# Nanobody binding to ribonuclease P protein component 4

## The starting interface

The starting design is a 118-residue nanobody (VHH) that sits against the strands and C-terminal stretch of ribonuclease P protein component 4 from Candidatus Methanomassiliicoccus intestinalis. All structures and binding effects described here are computed, not measured.

Target sequence: MTKKRISSKEIRHISIDRINTLMQMARNESRYGNYIRSKRYVELARKISNKTKTSIPKGDLYCKTCLSPLIPGMNCRVRLNSGHLCIHCLNCGKIIRTSYAYKKSD

Starting nanobody: QVQLQESGGGLVQAGGSLRLSCAASGTTGSILIMGWYRQAPGKEREFVATIDSGGYTTYADSVKGRFTISRDNAKNTVYLQMNSLKPEDTAVYYCAVPISGPYLELYWGQGTQVTVSS

In silico complex, binder last:
Amino acid sequence: MTKKRISSKEIRHISIDRINTLMQMARNESRYGNYIRSKRYVELARKISNKTKTSIPKGDLYCKTCLSPLIPGMNCRVRLNSGHLCIHCLNCGKIIRTSYAYKKSD
Amino acid sequence: QVQLQESGGGLVQAGGSLRLSCAASGTTGSILIMGWYRQAPGKEREFVATIDSGGYTTYADSVKGRFTISRDNAKNTVYLQMNSLKPEDTAVYYCAVPISGPYLELYWGQGTQVTVSS
Repeated sequence: MTKKRISSKEIRHISIDRINTLMQMARNESRYGNYIRSKRYVELARKISNKTKTSIPKGDLYCKTCLSPLIPGMNCRVRLNSGHLCIHCLNCGKIIRTSYAYKKSD
Repeated sequence: QVQLQESGGGLVQAGGSLRLSCAASGTTGSILIMGWYRQAPGKEREFVATIDSGGYTTYADSVKGRFTISRDNAKNTVYLQMNSLKPEDTAVYYCAVPISGPYLELYWGQGTQVTVSS
């Protein structure tokens, strides 16, 4: 019986796909008011991210304190400061500051 | 990839109005917030207004009550309605859009000149 071997690149691609799917599911559940399930999807995405050392994209916002996916207009507000995106979680009051890569279009 | 198309600048008399537009295209990521900044000659670029994807707005004190930011999420377009324009509003106005991807990247438009004459 031959064991199937998955390369490091394939494992990373599978992990990225799983994280993206979980974060989308989390946002969808939150939009429908299923907050417990929504937070479990964020938790699963974090566990995969930690285990496989695959980052959750900075654009897939979630509150690290309450594990809610962050959706402007529903449970958070977003501001731009010099060099940072500032996100105010309205569930727990935490302010999340995320740096961004500065890029000129010119 | 990402393109910002600004329009609506020009020359206007004091007390007049202009409407600026900035359309973002070439992105598959979420556009969480869109904004306007301006830079007058010999001055640093300053904040004017932002609007997040849920409609939450912020304004610089100098433009509150005169300028209104809005957005059309379906078109990925932000607007700045500028009323009661003053010579002090003369500047190049820049659209600013942070685009999600593997990294958050802040994109700037080329700028559109707004000139308010007395």

Numbering runs sequentially along each chain and does not follow an antibody scheme.

In the binder's CDR1, L32 touches target L61 and I33 lies across target V78, R79 and L80. In CDR2, D52 contacts target P72 and V78 and hydrogen bonds to the V78 backbone, while binder Y56 and T58 rest against target R77 and R79, respectively.

In CDR3, binder P98 meets target L80 and binder S100 meets target G59. Binder residues L104 to Y107 then run alongside the target's C-terminal stretch, with backbone hydrogen bonds to target A101 and K103 and a salt bridge from binder E105 to target K103. Framework residue W108 adds hydrogen bonds to target Y102 and S105.

Each candidate carries one replacement in the binder and is compared with the parent sequence, meaning the best design up to that point.

## CDR3 along the target's C-terminal stretch

Against the parent sequence, L104F likely wins on binding by a wide margin. The CDR3 leucine sits against target L85, T98 and Y100, and its backbone hydrogen bonds to that of target A101. Phenylalanine keeps all of these partners, so the contacts alone do not explain the gain. Its larger, flat ring may fill the space among them more completely. L104F is carried forward into the parent sequence.

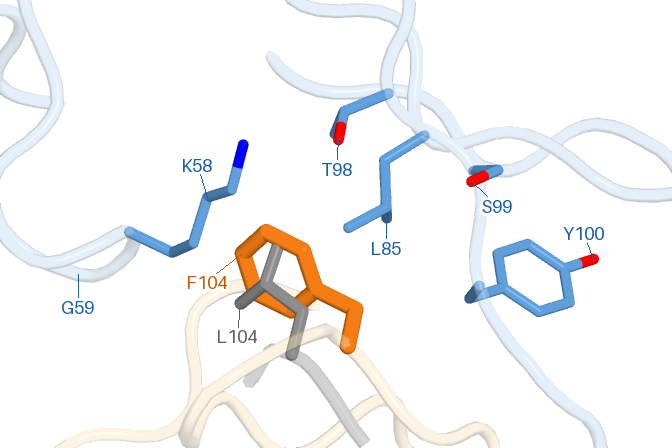
L104F beside target L85, T98 and Y100, with the old side chain in gray, the new one in orange and target residues in blue. Only one of the repeated predictions is pictured each time, with dashes for its possible hydrogen bonds; a bond that most other predictions lack is treated as absent in the text.

Scoring L106E suggests much poorer binding to the target. In the parent, this CDR3 leucine lies against the rings of target Y100 and Y102, and its backbone pairs with target A101 and K103. The candidate cannot be placed reliably on the target. A plausible reason is that glutamate offers the rings less nonpolar surface and brings a charge that is costly to remove from water. The parent keeps leucine.

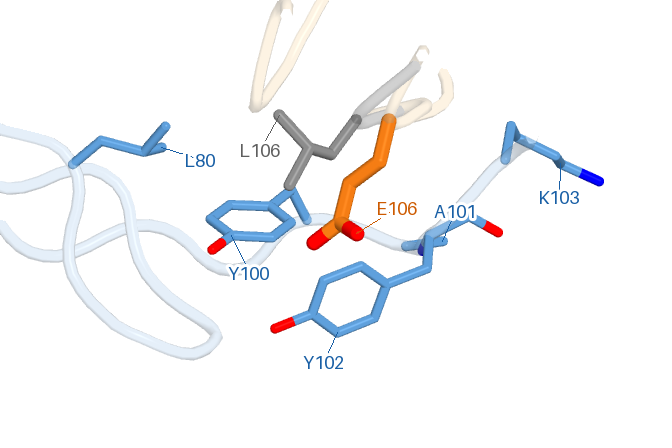
L106E overlaid on the parent's pose, near target Y100, A101, Y102 and K103.

## CDR1 and CDR2 at the target's strand and adjoining loop

After D52N, the binder likely binds far more loosely. The CDR2 aspartate touches target V78 and hydrogen bonds to its backbone, whereas the asparagine candidate has no dependable bound model. The two side chains are nearly the same size, which points to the carboxylate itself. It is a stronger hydrogen bond acceptor than an amide, and its charge may suit a strand that carries target R77 and R79. Aspartate stays.

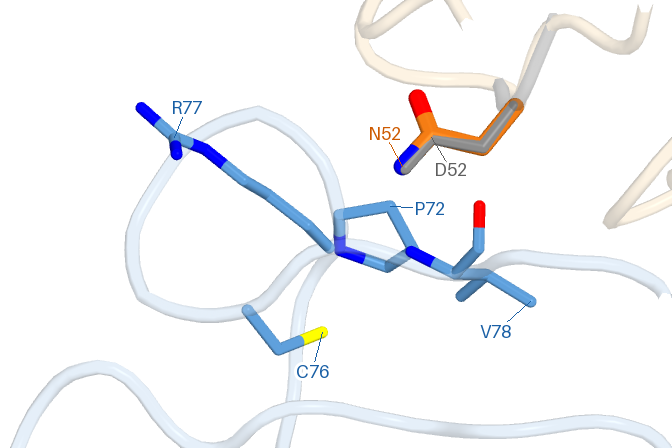
D52N overlaid on the parent's pose, near target P72, R77 and V78.

Against the parent sequence, I33A likely loses heavily on binding. The CDR1 isoleucine spans target V78, R79 and L80, and with alanine the binder's position becomes uncertain. A lone methyl group probably cannot reach across this part of the strand, leaving its nonpolar surface uncovered. The replacement is dropped.

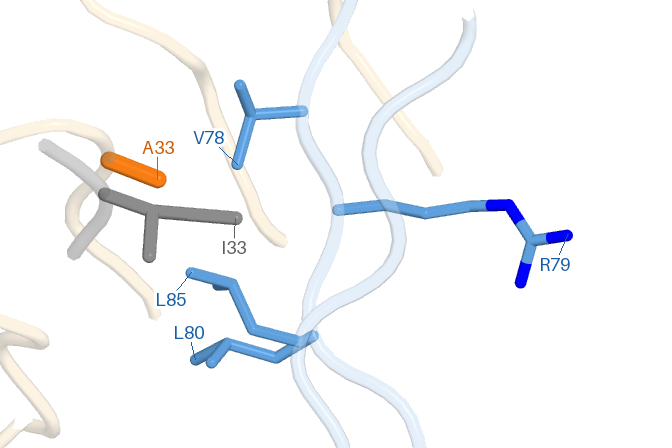
I33A with target V78, R79, L80 and L85.

Scoring G54L suggests much weaker binding. This CDR2 glycine only grazes target P72 and G73, yet the leucine candidate yields no convincing complex. Leucine may crowd the target loop, or CDR2 may need a backbone conformation that glycine adopts more easily than other residues. Glycine is retained.

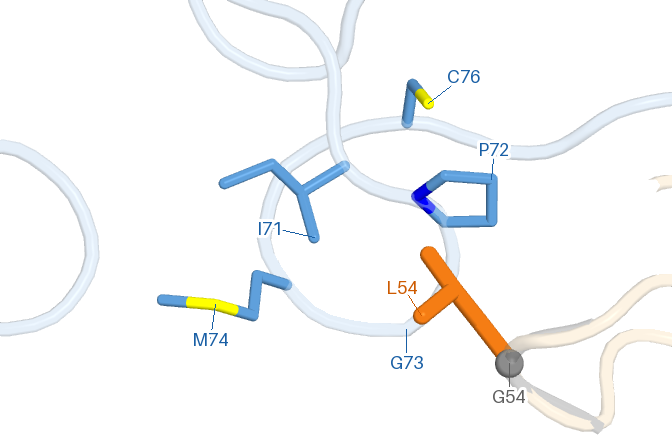
G54L overlaid on the parent's pose, beside target I71, P72, G73 and M74.

## The target's tyrosine pair

After L106W, the binder likely binds much more loosely. The parent's leucine contacts target Y100 and Y102 while its backbone bonds to target A101 and K103, and no reliable arrangement emerges with tryptophan. Aromatic side chains often pair well with tyrosine, but the bulky indole may not fit while the two backbones stay close enough to hydrogen bond. The parent is unchanged.

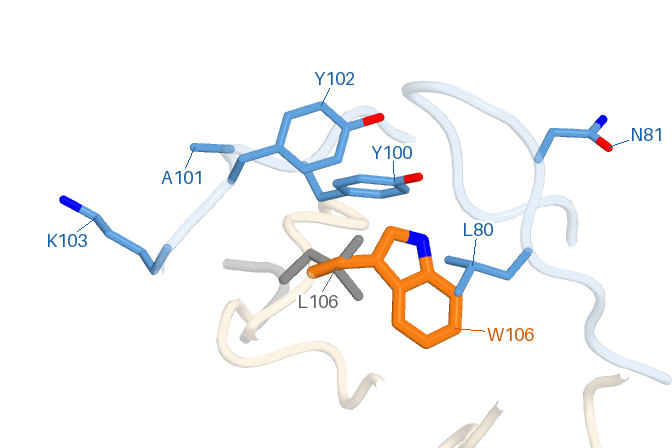
L106W overlaid on the parent's pose, among target L80, N81, Y100 and Y102.

## The CDR1 and CDR2 face

Against the parent sequence, D52F likely loses on binding by a large margin. Phenylalanine has no side-chain atom that can take over the aspartate's hydrogen bond to the backbone of target V78, and the candidate has no well-defined placement. Together with D52N, this suggests that the site needs a small, charged acceptor and that extra nonpolar surface is no substitute. Binder D52 remains.

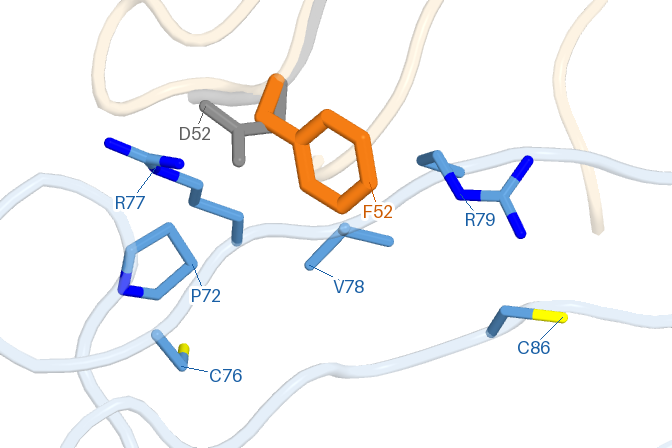
D52F overlaid on the parent's pose, near target P72, C76, R77, V78 and R79.

Scoring Y56I suggests far poorer binding to the target. In the parent, this CDR2 tyrosine rests against target R77 and R79. The isoleucine candidate is modelled too uncertainly to assign new contacts. An aromatic face can interact favorably with arginine's flat, positively charged end, and a shorter aliphatic side chain presumably gives up that interaction. Tyrosine is kept.

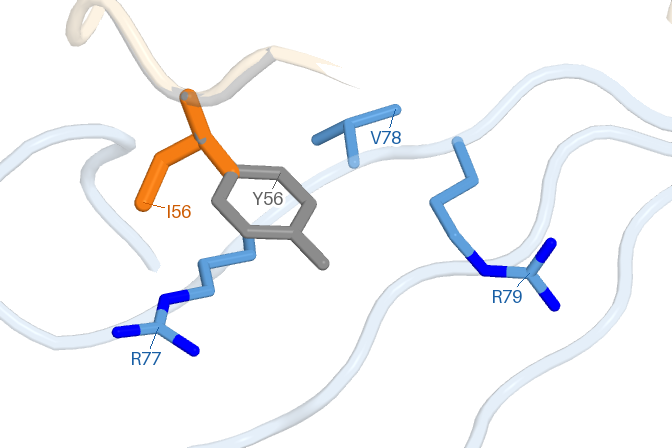
Y56I overlaid on the parent's pose, with target R77, V78 and R79.

After G54A, the binder likely holds the target far more loosely. Alanine adds only a methyl group where glycine brushes target P72 and G73, but the binder again lacks a trustworthy placement. The bulk of leucine is therefore unlikely to be the whole explanation for G54L. Either there is no room for any side chain, or the turn depends on glycine's backbone freedom. The parent keeps glycine.

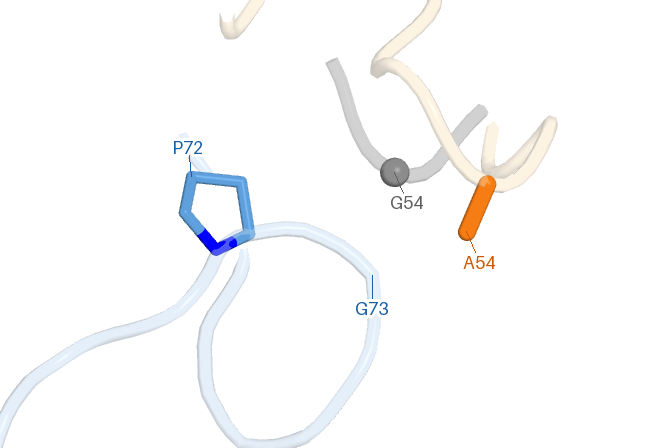
G54A next to target P72 and G73.

Against the parent sequence, I33W likely suffers a large loss in binding. The isoleucine's contact with target V78, R79 and L80 has no clear counterpart, because the candidate does not settle into a credible complex. Tryptophan supplies plenty of nonpolar surface, so size and shape are the more probable difficulty. Its rigid rings may hold CDR1 away from the strand. The replacement is not adopted.

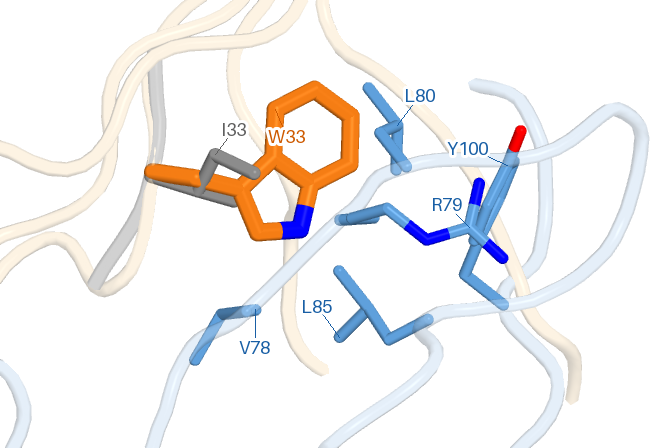
I33W overlaid on the parent's pose, near target V78, R79, L80, L85 and Y100.

Scoring I33Y suggests much poorer binding. Tyrosine puts a ring and a polar hydroxyl where isoleucine covers target V78, R79 and L80, and the resulting complex is too uncertain to interpret. With alanine, tryptophan and tyrosine all predicted to do far worse, this position appears to need a medium-sized aliphatic side chain. Isoleucine stays.

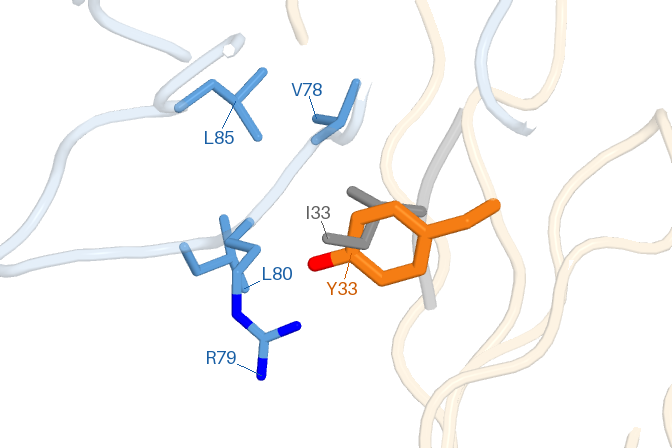
I33Y with target V78, R79, L80 and L85.

## CDR3 across the target's leucines and tyrosines

After P98K, the binder likely binds much less tightly. The proline, near the start of CDR3, contacts target L80 and L85 in the parent, and the lysine candidate has no reliable docked position. The likely cost is a positive charge placed against leucines, which can neither pair with it nor replace the water around it. Lysine is not carried forward.

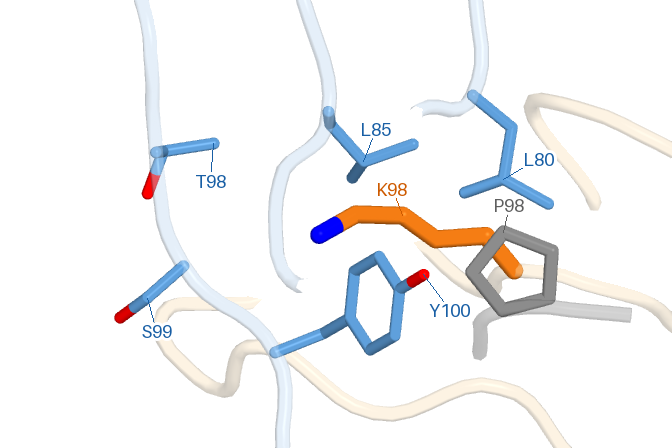
P98K overlaid on the parent's pose, near target L80, L85, T98 and Y100.

Against the parent sequence, L106T likely falls far behind on binding. Threonine is shorter and more polar than the leucine that lies against target Y100 and Y102, and it leaves the binding mode unresolved. Its backbone could in principle still pair with target A101 and K103, so the loss probably reflects poorer nonpolar coverage of the rings. The parent retains leucine.

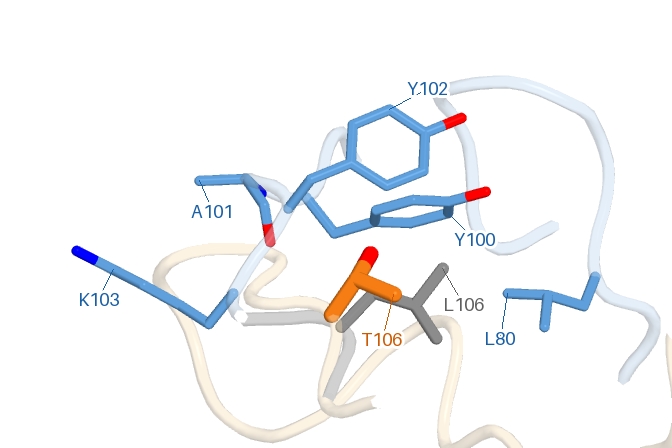
L106T overlaid on the parent's pose, beside target Y100, A101, Y102 and K103.

Scoring P98I suggests much better binding to the target. Isoleucine keeps the proline's contacts with target L80 and L85 and also reaches target Y100. The rest of the interface shifts as well. Binder I33 gains contact with target L85, and binder G101 and P102 form backbone hydrogen bonds with target G59 and K58, respectively. Binder L32 leaves target L61, and binder Y56 and T58 lose contact with target R79.

A larger uncharged side chain plausibly fills this hydrophobic patch better, and removing the proline ring may let CDR3 relax toward the target loop. The single replacement does not separate these two effects. P98I joins L104F in the parent sequence.

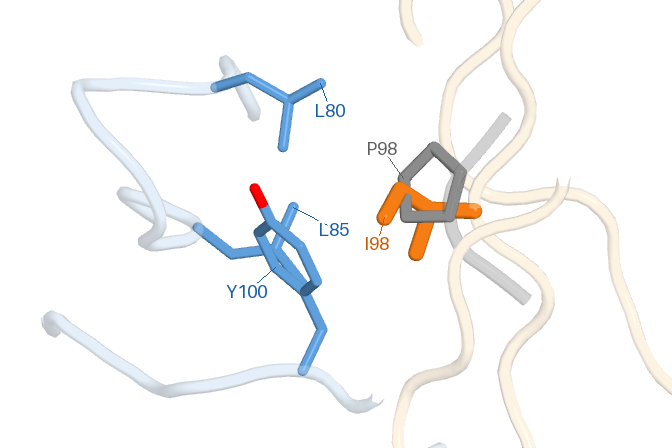
P98I with target L80, L85 and Y100.

## Positions along CDR3 and CDR2

After Y107F, the binder likely binds about as before. Both rings rest against target K103 at the end of CDR3, which suggests that the tyrosine hydroxyl contributes little. Elsewhere, binder Q1 loses its contact with target D106 at no evident cost. With no clear predicted gain, the parent keeps tyrosine.

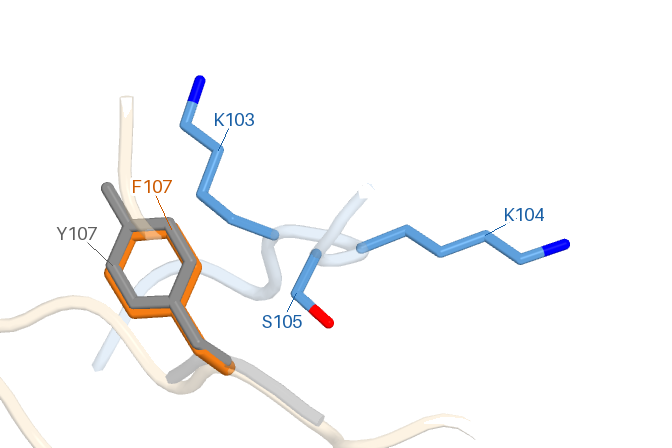
Y107F beside target K103, K104 and S105.

Against the parent sequence, S53W likely loses on binding. The CDR2 serine makes only glancing contact with target P72, and tryptophan does no more despite its size. Meanwhile, binder I33 loses contact with target L85, as does binder Q1 with target D106. The added bulk may disturb how the binder sits without gaining useful surface, although these small contact changes do not establish a cause. Serine stays.

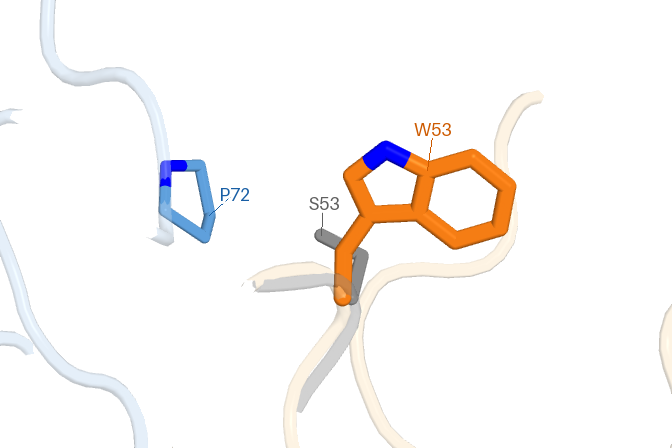
S53W next to target P72.

Scoring L106I suggests essentially unchanged binding to the target. Like leucine, isoleucine lies against target Y100 and Y102 and preserves the backbone hydrogen bonds to target A101 and K103. Binder W108 gains contact with target Y102, while binder Q1 and I33 lose their contacts with target D106 and L85, respectively. The same losses accompany S53W, so they may not account for that outcome. Isoleucine branches next to the backbone just as threonine does, which suggests that L106T suffers from polarity or small size and not from branching. The parent keeps leucine.

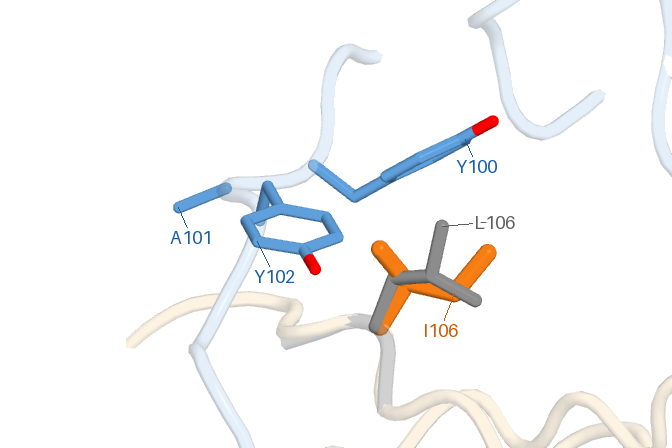
L106I with target Y100, A101 and Y102.

## The whole interface

The best design carries L104F and P98I. It is predicted to bind far better than the starting nanobody, and its interface is modelled with confidence.

Final nanobody: QVQLQESGGGLVQAGGSLRLSCAASGTTGSILIMGWYRQAPGKEREFVATIDSGGYTTYADSVKGRFTISRDNAKNTVYLQMNSLKPEDTAVYYCAVIISGPYFELYWGQGTQVTVSS

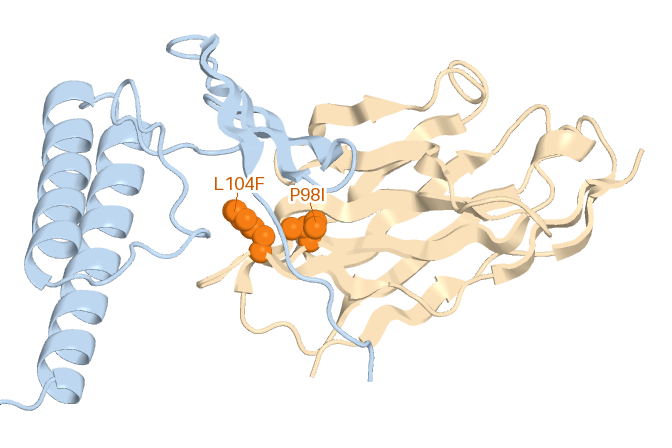
The final complex, with the target in pale blue, the binder in pale orange and the replaced side chains I98 and F104 as orange spheres.

The predictions favor a binder that covers the target's L80, L85 and Y100 patch with well-fitted nonpolar side chains, namely isoleucine at binder position 98 and phenylalanine at 104. On either side, they favor medium-sized aliphatic residues: isoleucine at binder position 33 against the strand, and leucine or isoleucine at 106 against target Y100 and Y102. Backbone hydrogen bonds hold CDR3 to target K58, G59, A101 and K103.

In CDR2, the predictions favor aspartate at 52 for the backbone of target V78, glycine at 54 despite its minimal contact, and tyrosine at 56 against target R77. Binder position 107 accepts either tyrosine or phenylalanine. The binder changes they weigh against are lysine at 98, charged, small polar or very bulky residues at 106, much smaller or aromatic residues at 33, loss of the carboxylate at 52 or the ring at 56, tryptophan at 53, and even a small side chain at 54.